Researcher: The surface in question, on the probable thymidylate kinase of Methanospirillum hungatei JF-1, is made of helices, a strand and a bit of loop, with hydrophobic side chains lying among charged ones.

The target sequence is: MLVTIEGIDGSGKSTLHKALGPYLADLNPVITCEPGSTWIGEAVRRAIREHADPIAEALLFVADHAAHLREVVRPALSEDRLVISDRYIDSRLVYQQVTLDGIIPDPRTWLRAVHQGWTIMPDLTILLAVPVPVALERTGKRGSGEHFEQESVLTKVQEYYMQLVEEDTARFLILDGTLPPEHILKVAGEAIRFRFDEMNRKKKKS

The starting minibinder, 66 residues long, is: MRRKIKNPLELLKRKGGSFIPAAAIYEQVEDEDEAREFLIEFLKRVYDMDDEEAEQVADAVMEELA

Structure prediction before any mutation:
Amino acid sequence: MLVTIEGIDGSGKSTLHKALGPYLADLNPVITCEPGSTWIGEAVRRAIREHADPIAEALLFVADHAAHLREVVRPALSEDRLVISDRYIDSRLVYQQVTLDGIIPDPRTWLRAVHQGWTIMPDLTILLAVPVPVALERTGKRGSGEHFEQESVLTKVQEYYMQLVEEDTARFLILDGTLPPEHILKVAGEAIRFRFDEMNRKKKKS
Amino acid sequence: MRRKIKNPLELLKRKGGSFIPAAAIYEQVEDEDEAREFLIEFLKRVYDMDDEEAEQVADAVMEELA
């Protein structure tokens, strides 16, 4: 079963992801993330730091996704393990839709096309939602000279996440990221258990 | 006489729930009675609802979808 954790920076996503492994230890989950720990993942991180060309950055993310699938996700799924990834394909569709706007005429269609035929769609995506001002405060960026540009970007990204939810409602669990972290962990962790048990019951019936 | 929940959808929201995930569970099952039982089981396990809470919240979610 492939579970992904999504949300804008400052939503509490990293905190939840770190806590899910210990919380679900009895299920022996594979805990992973994108960009990955390979040299391709390091090239992605450098591209972000150096403000690389948006098309180059997008293609590096696609290459990282392919490497992540080969090295971590496909092997784990072939063994019927639970995989929990901090960011996955939805991050590419929403963040790169912003960065490619005005550069590629229809960036959402282009991003879907480059992933078609070889990616694996998640079984469950946990989307942490917070008001953008709350996210900016948590990251310490509120009141900085970049505040209005970052607010605009994060607002668009969260709008694009909600469009993905409308297109694939059944895959998403939206959680209020302003609630206490222990409450978010309990809801997310028990939803993962419920979905994992459901999928195993269907395998036994077939 | 079972306890009546005044605003079941607000109870779900206060427990950190989203109407969308509950509705999505219902949409995955074609049989309405089976969908209701899956939704009740989900609400009890994930949101720590008792039987009366889960049944009334499930009924309210299904009514919103109708």

Modeller: All structures and binding changes here are computed predictions, unconfirmed by measurement. Each variant is built on and compared with the template, the best design so far. That is initially the starting design, which has no reliable placement on the target and so no dependable contacts.

Researcher: Do the binder mutations K to Y at position 15 and P to F at position 21 weaken the interaction?

Modeller: Yes, they are predicted to weaken it. They put aromatic rings in the first and second helices, but the binder's placement stays uncertain, so contacts cannot explain the loss.

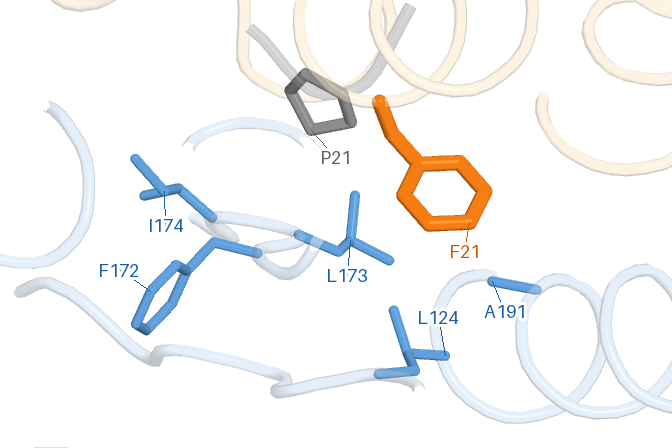
P to F at position 21, with the old side chain gray, the new one orange, and target residues including F172, L173 and I174 blue. Here and below, any dashes link polar atoms that lie close in one sampled model; the text goes by what most predictions agree on, which may be fewer bonds.

Researcher: Do K to Q at position 15, Q to Y at position 28 and D to Y at position 48 make the binder less effective?

Modeller: No, it is predicted to be about equally effective. It does take a defined position, with a backbone hydrogen bond between Q15 and target H183. Y28 in the second helix and Y48 in a loop rest against and hydrogen-bond to target K202 and K186, respectively. These contacts bring no clear advantage, so the template stays.

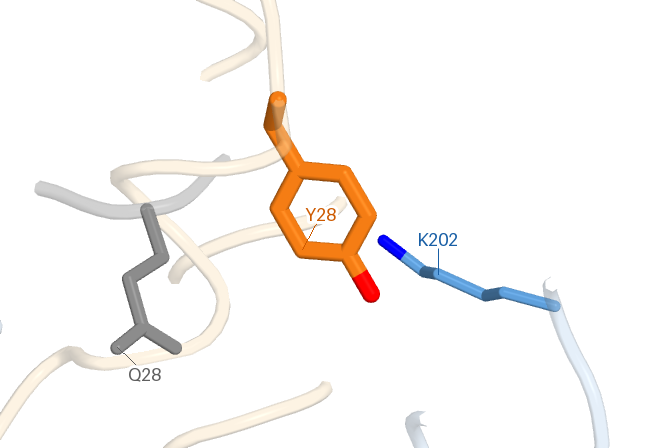
Q to Y at position 28 beside target K202, with the old binder overlaid on the new pose.

Researcher: What's the verdict on K to T at position 15 with R to M at position 45?

Modeller: Unfavorable: weaker predicted binding. The first and third helices each lose a positive charge, but no trustworthy arrangement shows whether that is the cause.

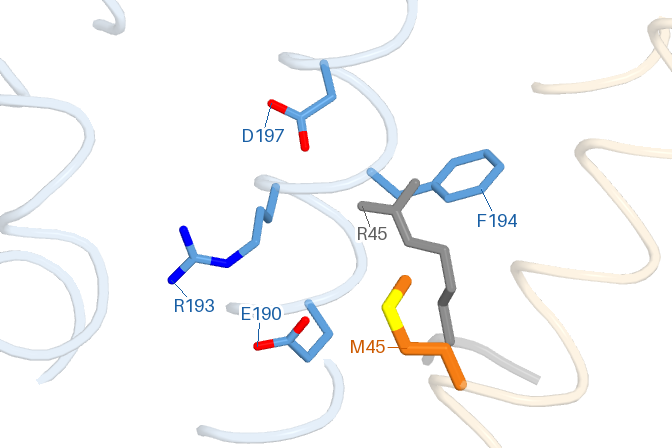
R to M at position 45, with target E190, R193, F194 and D197.

Researcher: Can the variant with I to W at position 20 and Y to M at position 47 out-bind the template?

Modeller: No, it ties in the prediction. The second helix gains an aromatic side chain and the third loses one, without settling the binder onto a site.

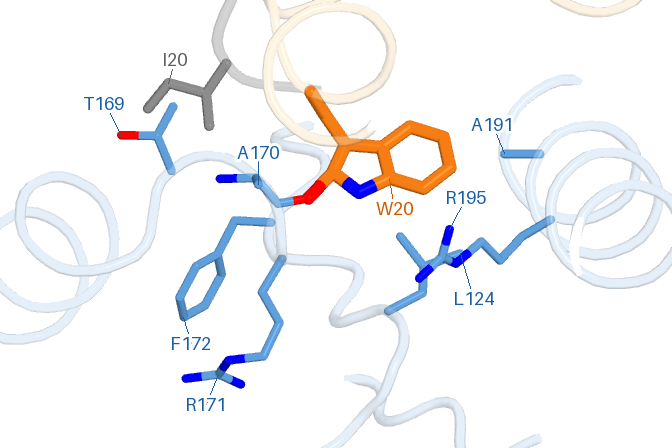
I to W at position 20, overlaid near target T169, F172 and R195.

Researcher: Do Q to D at position 28, E to Q at position 41 and F to T at position 42 weaken the interaction?

Modeller: Yes, the computed interaction is weaker. Threonine offers much less hydrophobic surface than phenylalanine on the third helix, but with three mutations and no clear interface, the cause is open.

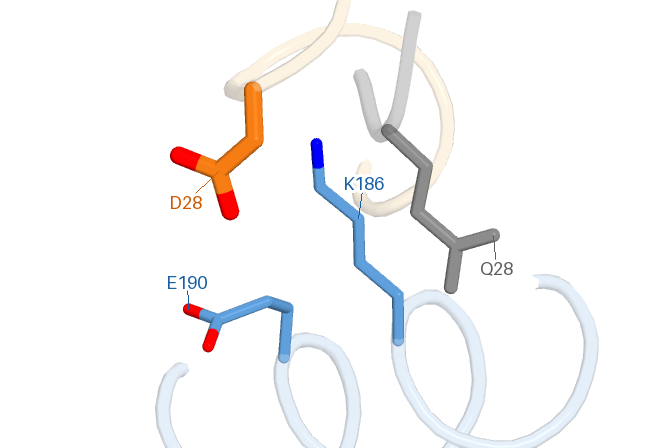
Q to D at position 28, overlaid near target K186 and E190.

Researcher: Does Q to Y at position 28 with F to Y at position 42 render the binder less effective?

Modeller: Yes, less effective, as modelled. Position 42 gains only a hydroxyl, which can be costly to bury, though the placement is too doubtful to say that happens here.

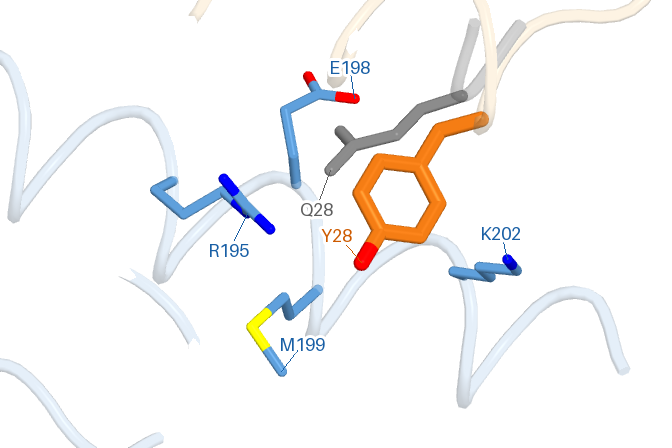
Q to Y at position 28, overlaid near target R195, E198 and K202.

Researcher: What's the verdict on F to I at position 42 and V to W at position 46?

Modeller: Unfavorable: binding is expected to weaken. These positions lie a turn apart on the third helix, so the mutations reshape one face. How it meets the target is unresolved.

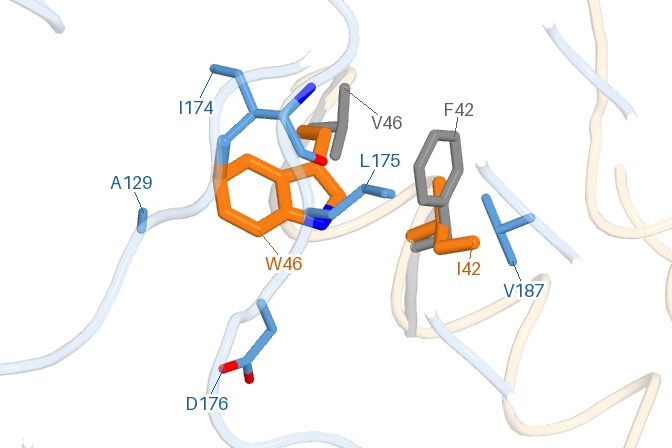
V to W at position 46 and F to I at position 42, overlaid near target I174, L175 and V187.

Researcher: Can K to Y at position 15 with R to Y at position 45 beat the template?

Modeller: No, its predicted binding falls short. Two flexible, positive side chains become neutral rings, and no credible contacts emerge to account for the decline.

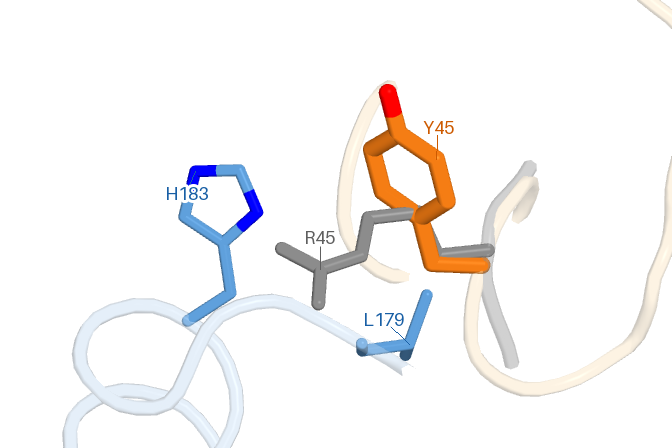
R to Y at position 45, overlaid near target L179 and H183.

Researcher: Do P to F at position 21 and Q to D at position 28 loosen the interaction?

Modeller: No, the modelled interaction is essentially unaffected. The second helix gains a ring and a negative charge, yet the binder still lacks a definite seat.

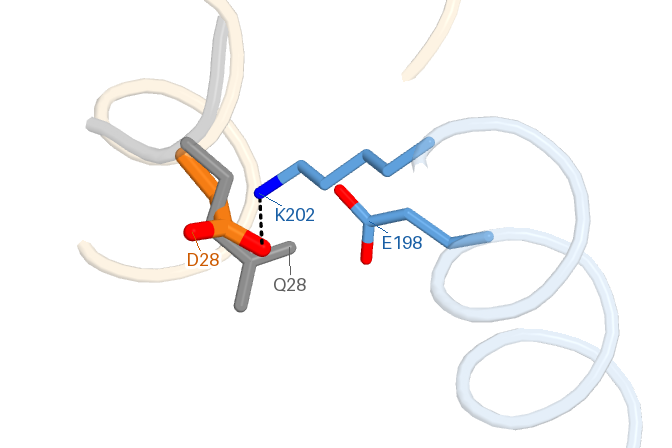
Q to D at position 28, overlaid near target E198 and K202.

Researcher: Is the binder less effective with F to W at position 42 and V to W at position 46?

Modeller: Yes, it is predicted to be less effective. Two tryptophans a turn apart might crowd the third helix, although no dependable structure of the complex supports that inference.

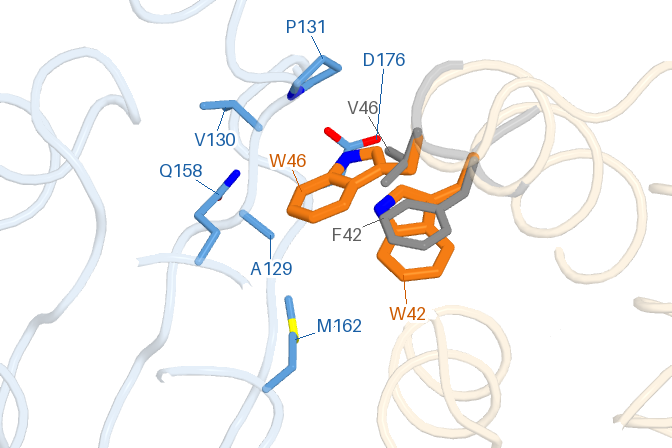
V to W at position 46 and F to W at position 42, overlaid near target P131, M162 and D176.

Researcher: What's the verdict on K to Y at position 15 with Q to E at position 28?

Modeller: Indifferent: no real change in computed binding. The binder becomes more negative, and its position on the target remains undetermined.

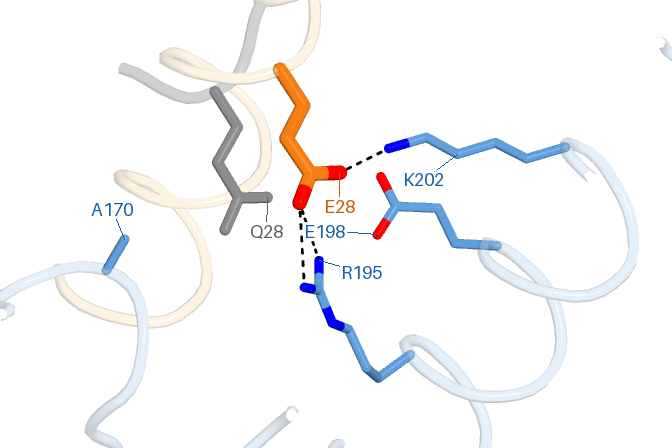
Q to E at position 28, with target A170, R195, E198 and K202.

Researcher: Can a variant with P to M at position 21, A to M at position 24 and V to W at position 46 out-bind the template?

Modeller: No, it is predicted to fall short. All three add hydrophobic bulk without producing a defined interface. Each variant containing W46 fares worse, though always alongside other mutations.

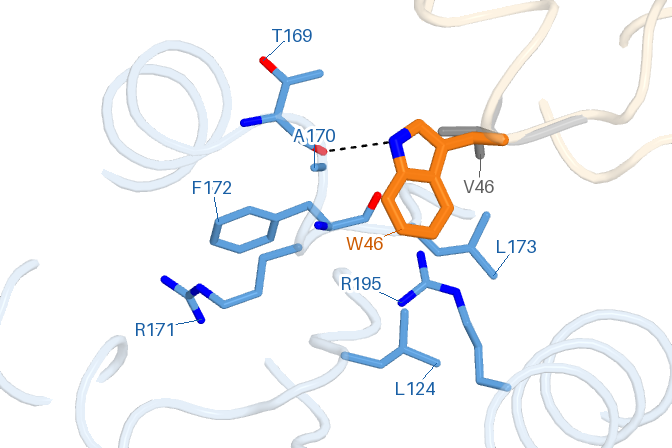
V to W at position 46, overlaid near target F172, L173 and R195.

Researcher: Do A to Y at position 24 and R to M at position 45 weaken the interaction?

Modeller: Yes, according to the prediction. The second helix gains a large ring and the third again loses its arginine, with no reliable contacts to separate their effects.

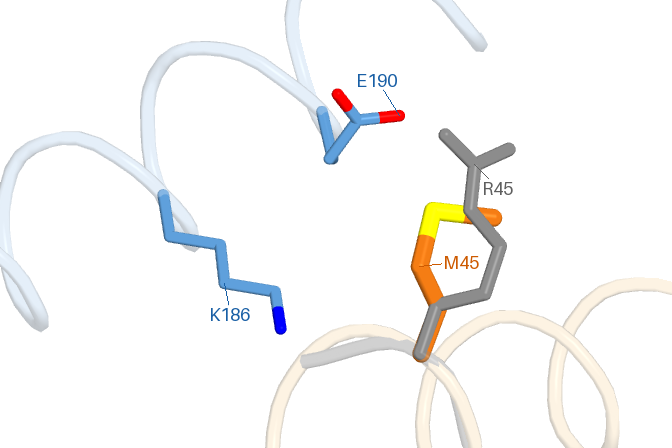
R to M at position 45, overlaid near target K186 and E190.

Researcher: Do Q to E at position 28, D to G at position 48 and A to V at position 58 make binding less effective?

Modeller: Yes, less effective in the model. Glycine may loosen the loop, and valine may suit the fourth helix less than alanine, but the interface is too uncertain to offer an explanation.

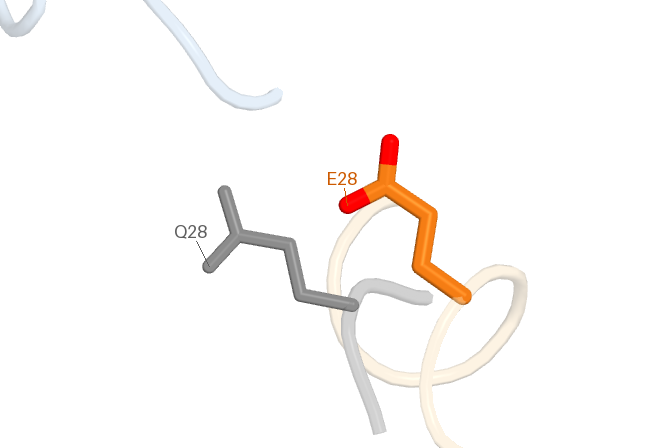
Q to E at position 28 in overlay, with no target residue close enough to draw.

Researcher: What's the verdict on Q to G at position 28, F to K at position 38 and E to D at position 52?

Modeller: Favorable: slightly stronger predicted binding, and this variant becomes the template. The binder now has a defined placement, where K38 on the third helix forms a salt bridge with target E198. Neither G28 nor D52, in the fourth helix, touches the target consistently. The charge pairing may help, but its effect is not isolated.

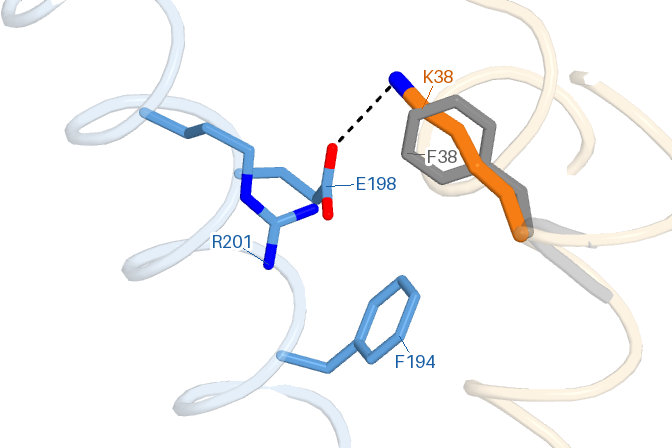
F to K at position 38, with target F194, E198 and R201.

Researcher: Can G to F at position 17 with S to I at position 18 out-bind this template?

Modeller: No, predicted binding falls short, so the template stays. The small loop residues G17 and S18 only graze target I174, and with the larger replacements the binder loses its clear placement. The loop may lack room, or may need glycine's flexibility.

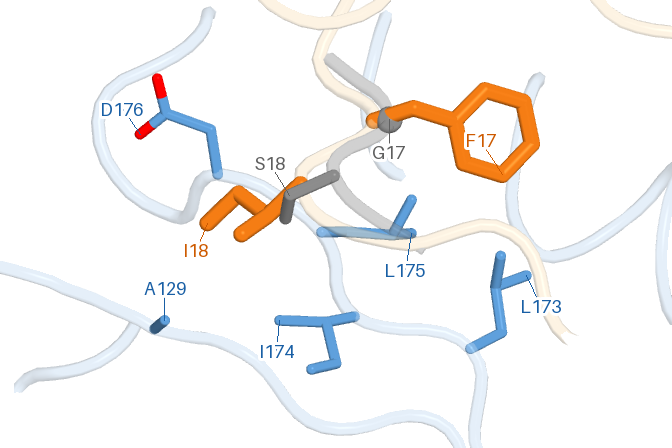
S to I at position 18 and G to F at position 17, with target L173, I174 and L175.

Researcher: Do P to N at position 21 and A to S at position 24 weaken the interaction?

Modeller: No, the modelled interaction tightens, and both mutations join the template. In the second helix, P21 rests against target L173. N21 keeps that contact and adds a hydrogen bond to the backbone of target I174, plausibly because an amide can pair with a strand's exposed backbone as proline's ring cannot. A24 brushes target R195, whereas S24 brushes target T169 and A170.

Elsewhere, binder K38 now leans on target F194, and binder E41 is no longer close to target E198, which may relieve repulsion.

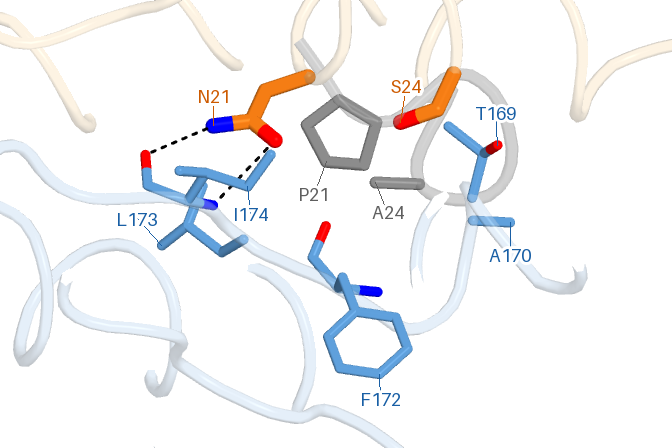
P to N at position 21 and A to S at position 24, overlaid near target T169, A170, L173 and I174.

Researcher: Do G to E at position 28 and K to F at position 38 render the binder less effective?

Modeller: No, it is predicted to be more effective, and both are kept. Where G28 has no lasting contact, E28 forms a salt bridge with target R195, though it also lies near the negative target E198. F38 gives up lysine's salt bridge and lies against target F194 and E198, while binder S24 gains a hydrogen bond to the backbone of target A170. The new charge pair and aromatic packing may together outweigh the lost bridge.

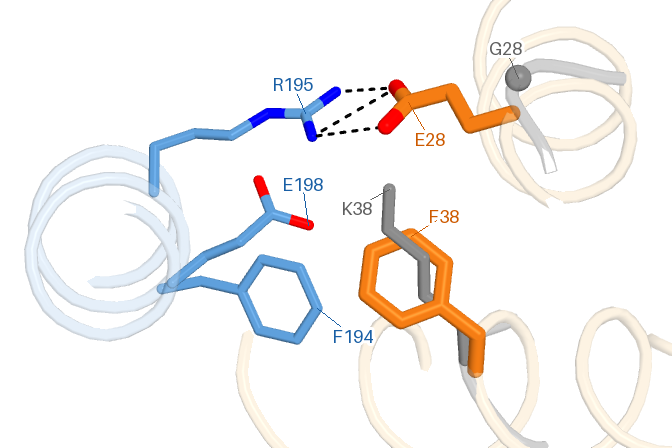
K to F at position 38 and G to E at position 28, with target F194, R195 and E198.

Researcher: Which design is best overall?

Modeller: That last variant, whose sequence is: MRRKIKNPLELLKRKGGSFINAASIYEEVEDEDEAREFLIEFLKRVYDMDDDEAEQVADAVMEELA

It is predicted to bind far better than the start, with moderate confidence in its interface. It carries P to N at position 21, A to S at position 24, Q to E at position 28 and E to D at position 52. Position 38 is back to its original F.

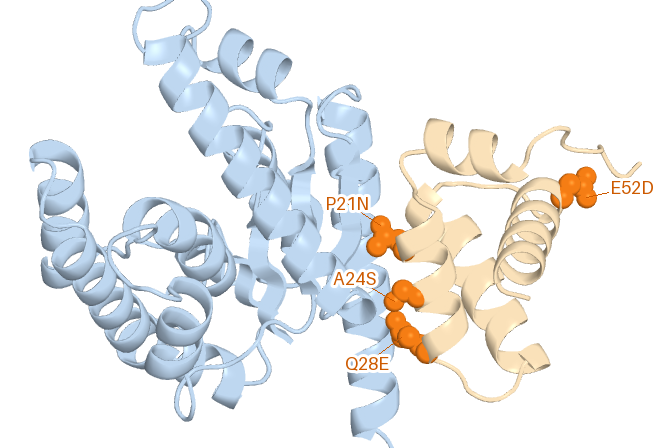
The whole final complex, with the target pale blue, the binder pale orange and side chains that differ from the start as orange spheres.

Researcher: What does this target want from a binder?

Modeller: On the binder's second helix, the predictions favor compact polar side chains that reach the target's backbone: N21 hydrogen-bonds to target F172 and I174, and S24 to target A170. On the third helix they favor a largely hydrophobic face. Binder F38, F42 and V46, along with E41 and R45, surround target F194. V46 also meets target V187 and A191, and binder Y47 joins it against V187.

Around these, binder E28, R45 and D48 pair with the opposite charges of target R195, D197 and K186, respectively, and binder K15 has a backbone hydrogen bond with target H183. Context seems to matter, since the earlier variants containing E28 bring no gain.

The predictions argue against replacing F42 or R45, putting tryptophan at position 46, or enlarging loop positions 17 and 18, although each warning rests on combined mutations. They favor keeping the cluster around target F194 intact, with backbone hydrogen bonds and complementary charges beside it.